# Swapping residues in a minibinder against a streptococcal HTH domain protein

The target was an HTH domain protein from Streptococcus.

Target sequence: MVLDKASCDLLQYLMDQETSKTIMTISKDLAQSRRKIYYHIDKINDALDDENLHIISLPRIGIHLTEEQREACRQLLDEVDSYDYIMSANERMQLMLLLIGISKERITLEKLMELTEVSRNTVLNDLNSIRYQLTLEQYQVTLQVSKSRGYYLNAHPLNKIQYLQSLLYHVFMEENPAFVAILEEKIKERLEDEMLLSDEVNQFLKNKFH

Starting binder: MSEEEEEALDSFARLMVIYALKEFQKLRKRRKKSGENPDDTKEEIDRAFMRFRRELDKRAKRFEQESR

This is the structural model for those sequences.
């Protein structure tokens, strides 16, 4: 079973500690919310299988890894080191939303599988999570699919822009350069066509963003 | 809204994503070179994003008024 990058980072952080650490301290050290720390702990525990090895945060004490837990976690980290960077579910959703939102080409399920390098069922689950997340937000953006267009964001264009801006803000605030490099690489393939933008459009954008 | 304006907004969305990703890479390179304070990098990102947000909001309001 393979862990995403953020879960691996948390696990490596915990493995490096000699003493117990509270969730608050971990949140400060990793610059991540407590909610995200708990989410990553749940993902690590899912990968550990054995309930006796599950990582637990005790009130006022925090997290401490036993030697048995350390050995299991080391083996888990060794598995991850044999692979390229692995995106979290949230990172896959951000990648998919950005590509669907900006792409001129038809975005199919197969394309999303290729870009995220996960199974069909995982992508379908991610897409369902995207649909749910969009209902919680106030941008009036929905994820739609049709045979002619593939996946697309159905929204007033200004609402789509505001949503994508909000999405980018969250990407920057997590400060994950490996993920940003993946986004840039994947989006750059689409950008080769951007050289065809009209001079009028380019001038308009320069005047608004210089 | 005209089709020309809609295409301009779509092109804007693509360029917004491009510029945002490139700005992050520039800030990362600056941080690594200077041996930086991570709080300074985060504050610089916040300022750049607030400028970007203000420009988007201005465009959105003008466009909505012209379309109504």
């Amino acid at each position: 079973m393979v862990l995403d990058k953020a879960s691996c980072d948390l696990l490596q952080y915990l493995m490096d500690q000699e003493t117990s650490k509270t969730i608050m301290t971990i949140s400060k050290d990793l610059a991540q919310s407590r909610r995200k720390i708990y989410y990553h702990i749940d993902k690590i525990n899912d990968a550990l299988d054995d309930e006796n090895l599950h990582i637990i945060s005790l009130p006022r004490i925090g997290i401490h890894l036993t030697e048995e837990q350390r050995e299991a976690c080391r083996q888990l980290l060794d598995e991850v080191d044999s692979y390229d960077y692995i995106m979290s579910a949230n990172e896959r959703m951000q990648l998919m939303l950005l590509l669907i939102g900006i792409s001129k080409e038809r975005i199919t399920l197969e394309k999303l599988m290729e870009l995220t390098e996960v199974s069909r069922n995982t992508v379908l689950n991610d897409l369902n999570s995207i649909r749910y997340q969009l209902t919680l937000e106030q941008y009036q953006v929905t994820l739609q699919v049709s045979k002619s267009r593939g996946y697309y964001l159905n929204a007033h264009p200004l609402n789509k822009i505001q949503y994508l801006q909000s999405l980018l803000y969250h990407v920057f605030m997590e400060e994950n350069p490996a993920f940003v490099a993946i986004l840039e690489e994947k989006i750059k393939e689409r950008l080769e066509d951007e050289m065809l933008l009209s001079d009028e459009v380019n001038q308009f954008l320069k005047n608004k963003f210089h | 809204m005209s089709e020309e304006e809609e295409e301009a907004l779509d092109s804007f969305a693509r360029l917004m994503v491009i510029y945002a990703l490139k700005e992050f890479q520039k800030l990362r390179k600056r941080r690594k070179k200077s041996g930086e304070n991570p709080d300074d990098t985060k504050e610089e990102i916040d300022r750049a994003f607030m400028r970007f947000r203000r420009e988007l909001d201005k465009r959105a309001k003008r466009f909505e008024q012209e379309s109504r």

All structures and outcomes below came from computation rather than experiment.

## 1. R62D

Swapping the binder's R62 for aspartate left predicted affinity about level. The binder settled somewhat differently, but neither side chain at this second-helix position touched the target consistently. The starting sequence remained the working design.

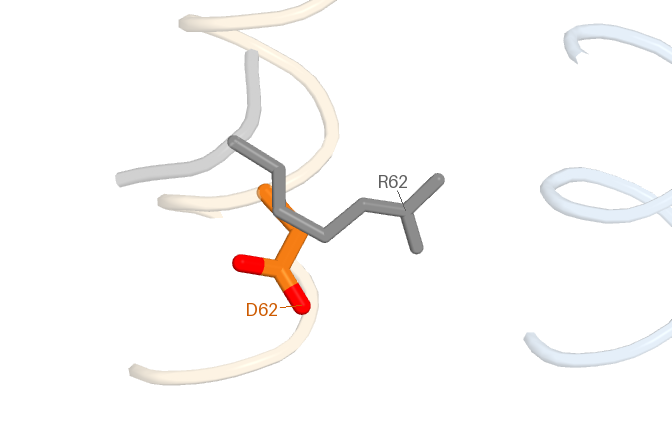
R62D, with the old binder overlaid on the new pose (old side chain gray, new orange; target residues, blue elsewhere, are too distant to appear). Each close-up shows one of several predicted models, with close polar atoms joined by dashes; some don't hold up in repeat predictions, and the text doesn't count them.

## 2. R14E and A60Q

This pair scored about the same as the working design and was dropped. Glutamate removed R14's unfavorable proximity to target K104, but also its hydrogen bond to the target's I102 backbone, so the effects may have cancelled. Binder Q60 leaned more fully against target L158 than alanine had.

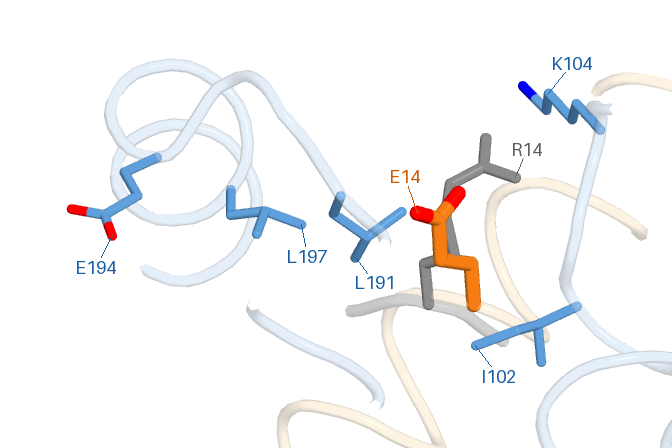
R14E beside target I102, K104 and L191.

## 3. E6W and D10W

These swaps were predicted to impair binding and were discarded. On the binder's first helix, E6 had rested against target P157, and D10 had formed a salt bridge with target K160. The variant could not be placed reliably; lost charge pairing and added bulk were both plausible causes.

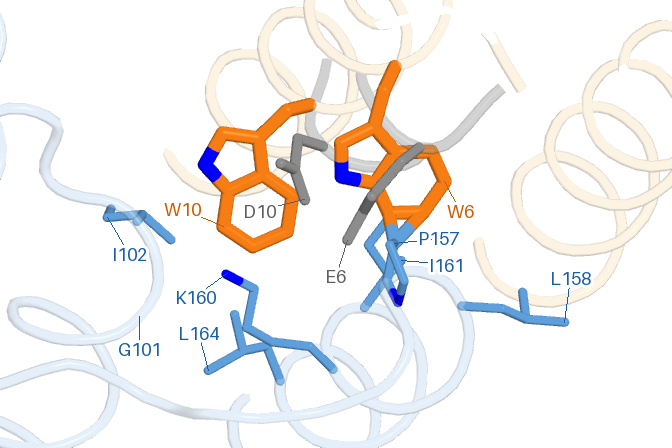
E6W and D10W near target P157, K160 and I161.

## 4. E4K

Predicted affinity hardly moved with E4K, which was not kept. The glutamate, near the binder's N-terminus, had no lasting contact, and lysine only grazed target F204.

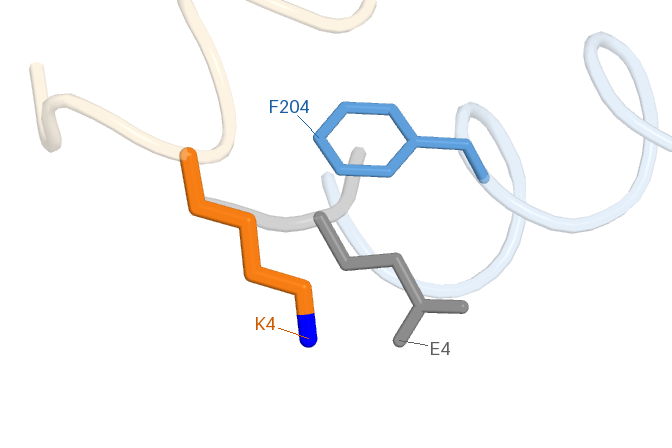
E4K near target F204, with the old binder overlaid on the new pose.

## 5. E6P and A13K

With these swaps, predicted affinity fell, and the working design stood. No dependable pose emerged. Binder A13 had sat just within reach of target I102, I161 and L164, an awkward setting for a long, charged lysine. Proline could also have disturbed the first helix.

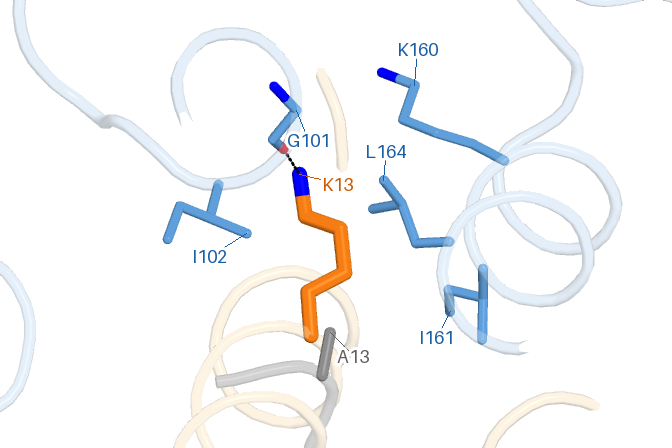
A13K among target I102, I161 and L164.

## 6. L9I and A20G

This variant was predicted to bind about equally well and was set aside. Isoleucine preserved binder L9's hydrophobic contacts with target P157, L158 and I161. Glycine weakened A20's contact with target F172 at no evident overall cost.

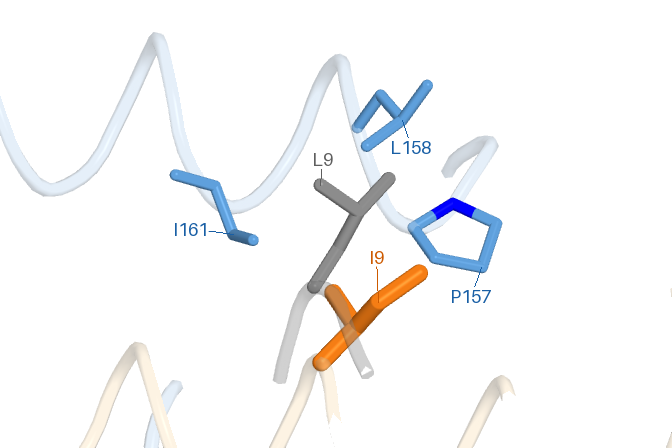
L9I against target P157, L158 and I161.

## 7. S11A and I18V

Predicted affinity was essentially unchanged, so neither swap was retained. Alanine gave up binder S11's marginal contact with target V201, and the shorter valine only brushed target L191, which I18 had lain against.

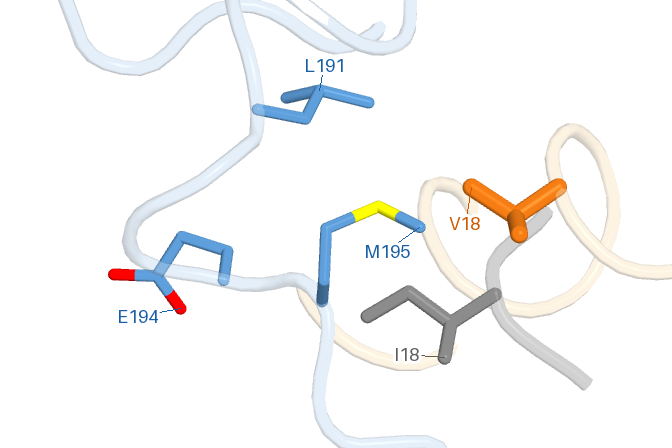
I18V near target L191, E194 and M195.

## 8. L21V

L21V scored level with the working design and was not adopted. Midway along the binder's first helix, leucine had touched target L183, whereas valine touched target E184. Leucine had apparently contributed little that a smaller residue could not.

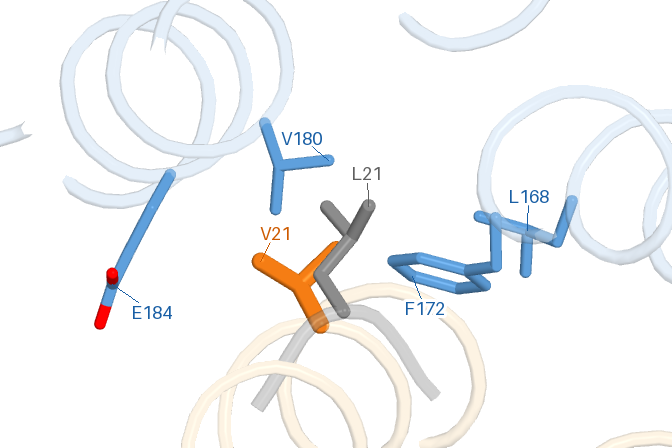
L21V near target L168, F172 and E184, with the old binder overlaid on the new pose.

## 9. L9E and R14K

The pair was predicted to bind worse and was dropped. Its pose was too uncertain to read contacts from. R14K kept the positive charge, while L9E put a carboxylate where leucine had met nonpolar target P157, L158 and I161, making it the likelier cause.

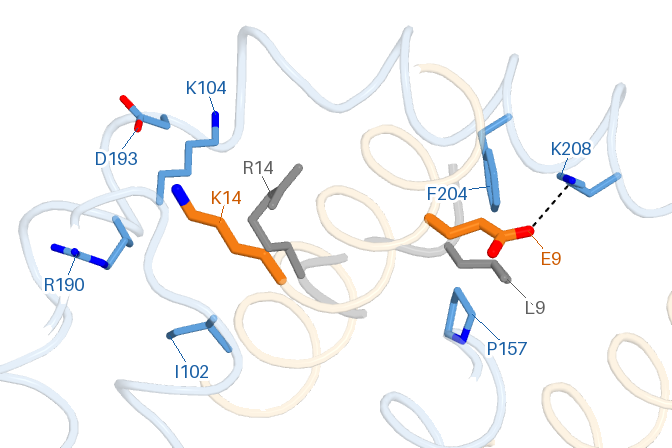
L9E and R14K, with target I102, K104, P157 and F204.

## 10. L21F and E55Q

Predicted affinity rose sharply, and this became the working design. Where binder L21 had reached only target L183, phenylalanine nestled among L98, L168, F172, L183, E184, I187 and L191. The ring seemed to fill a largely hydrophobic pocket that leucine and valine had left underused.

Binder position 55 stayed clear of the target, so L21F probably mattered more, though it was not tested alone. The binder also repositioned, its E5 gaining a salt bridge to target K208.

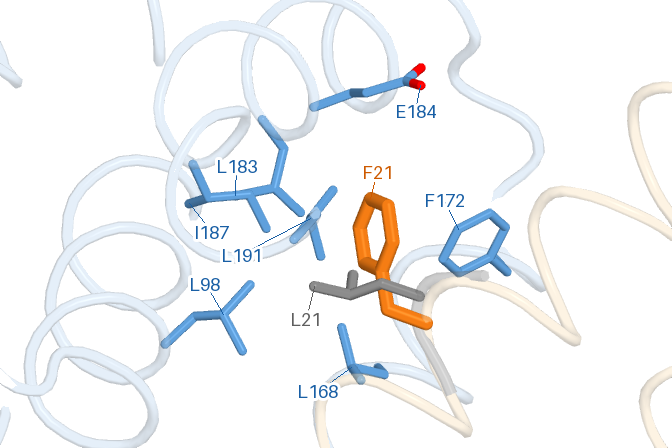
L21F among target L98, L168, F172, L183 and I187, with the old binder overlaid on the new pose.

## 11. V17E and F49M

These swaps scored far below the working design and were discarded. Binder V17 had lain against target I102 and L164, and F49 against target Q165, S166 and Y169. The variant had no trustworthy pose, but burying a charge at position 17 would plausibly have been costly.

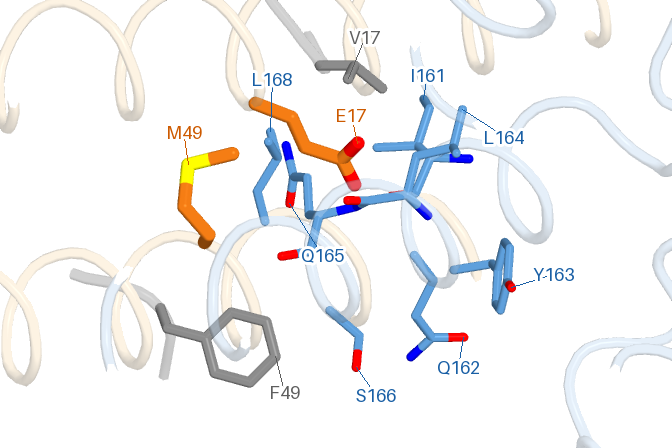
V17E and F49M near target L164, Q165 and S166, with the variant overlaid on the earlier design's pose.

## 12. R59F

R59F was predicted to improve binding and was carried forward. Both side chains, on the binder's second helix, contacted target L205, but an uncharged ring probably suited that leucine better. Binder L9 and L15 also gained contacts with target F204 and V201, respectively, while some others were lost.

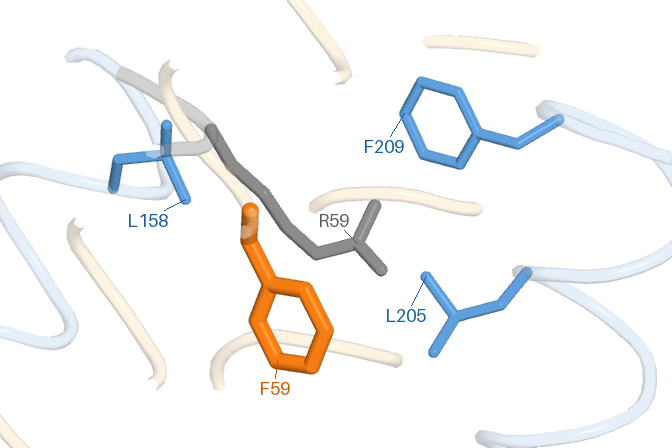
R59F near target L158, L205 and F209.

## 13. T41Y and F49M

Predicted affinity was higher with this pair, and both swaps joined the working design. Binder T41 had made no regular contact, whereas the longer tyrosine hydrogen-bonded to the target's F172 backbone and rested against E175. Methionine kept F49's target partners, Q165, S166 and Y169.

The new contacts suggested Y41 as the source of the gain, without isolating it. Methionine's acceptability here also pointed to V17E as the problem in trial 11.

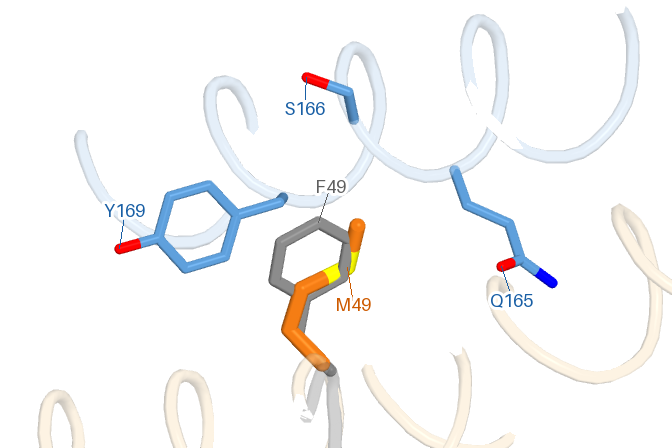
F49M against target Q165, S166 and Y169.

## 14. F12M and F59R

Predicted affinity fell steeply, and neither swap was kept. Binder F12 had contacted target I161 and F204, and F59 had contacted target L205. In the altered pose, neither replacement engaged the target consistently. F59R undid an earlier gain, and losing the ring at position 12 may have compounded that.

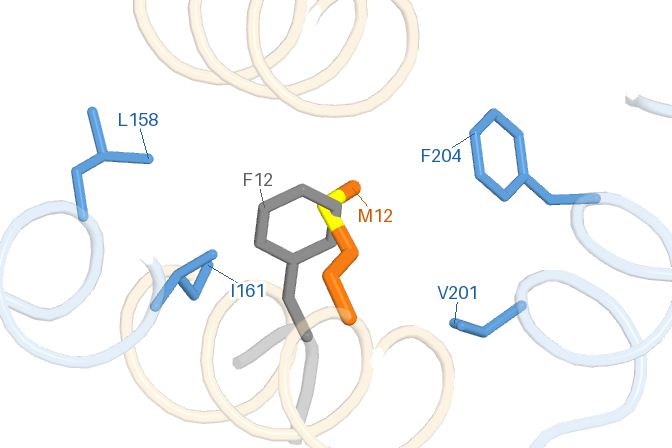
F12M near target L158, I161, V201 and F204.

## 15. D46W and F63W

This variant was predicted to bind much worse and was dropped. Binder W46 lay against target Y169 and M173 but lacked the aspartate's hydrogen bond to Y169. Binder F63 had fitted among target L158, F204 and K208, while W63 kept only L158. Either bulky ring might have displaced the binder, whose first helix lost contacts with target F204 and K208.

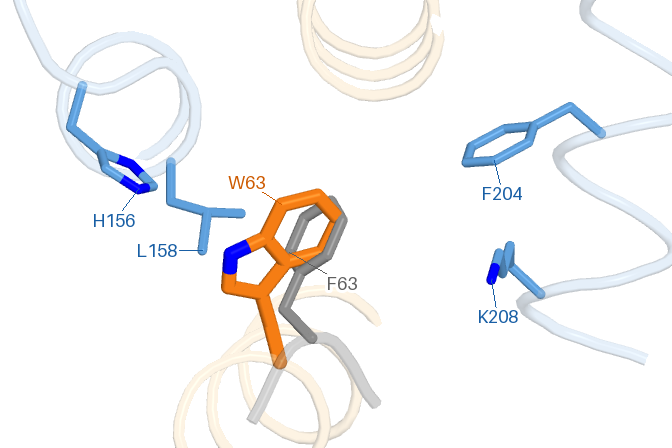
F63W near target L158, F204 and K208.

## 16. L9I and L56H

These swaps made no clear difference to predicted affinity and were not retained. Isoleucine again matched binder L9's contacts, now target P157 and F204. At binder position 56, histidine kept target Q162 and traded I161 for L158, suggesting some tolerance for polarity.

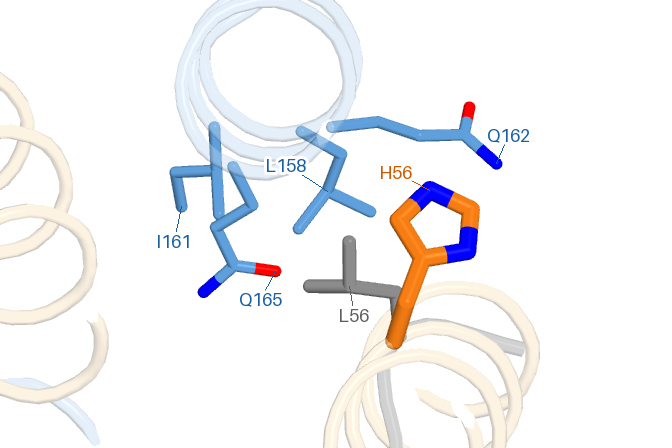
L56H near target L158, I161 and Q162.

## 17. E5L and D10Q

The pair was predicted to impair binding and was discarded. Neutral side chains could not maintain the salt bridges from binder E5 to target K208 and from binder D10 to target K160. The binder moved, and its L9 and F12 left target F204, suggesting that the charge pairs had helped position the first helix.

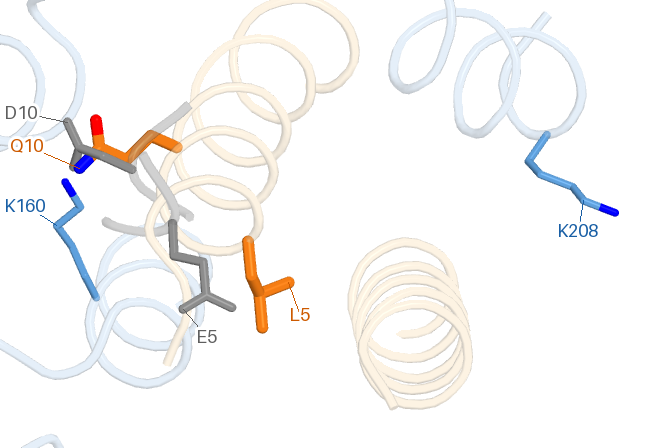
E5L and D10Q with target K208 and K160.

## The resulting design

The best design came from trial 13 and carried L21F, T41Y, F49M, E55Q and R59F. It was predicted to bind far better than the start, with a confidently modelled interface.

Final binder: MSEEEEEALDSFARLMVIYAFKEFQKLRKRRKKSGENPDDYKEEIDRAMMRFRRQLDKFAKRFEQESR

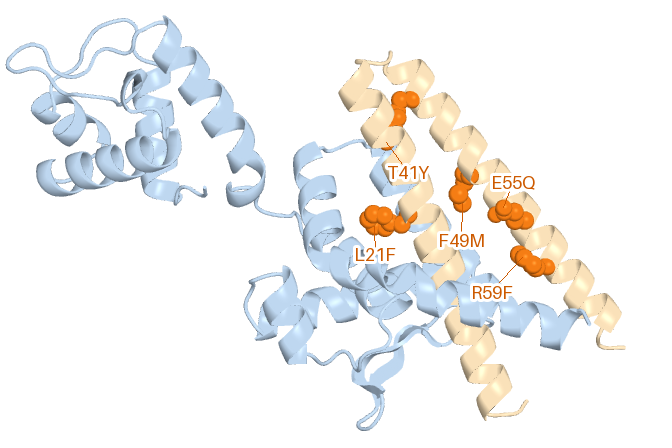
The final complex, with the target pale blue, the binder pale orange and the changed side chains as orange spheres.

## What the predictions favored

The predictions favored a phenylalanine at binder position 21, filling the target pocket around L98, L168, F172 and I187. They also favored hydrophobic side chains at binder positions 9, 12, 17, 59 and 63, covering target I102, P157, L158, I161, L164, F204 and L205. Leucine or isoleucine served at 9, valine at 17 and phenylalanine at the others.

Around that core, the preferred design had acidic residues at binder positions 5 and 10 facing target lysines, D46 bonding to target Y169, and Y41 reaching the target's F172 backbone. Binder position 49 accepted methionine.

The changes to avoid, mostly inferred from paired swaps, were charges at binder positions 9, 13, 17 or 59, proline in the first helix, loss of the acidic pairings, and tryptophan at 6, 10, 46 or 63.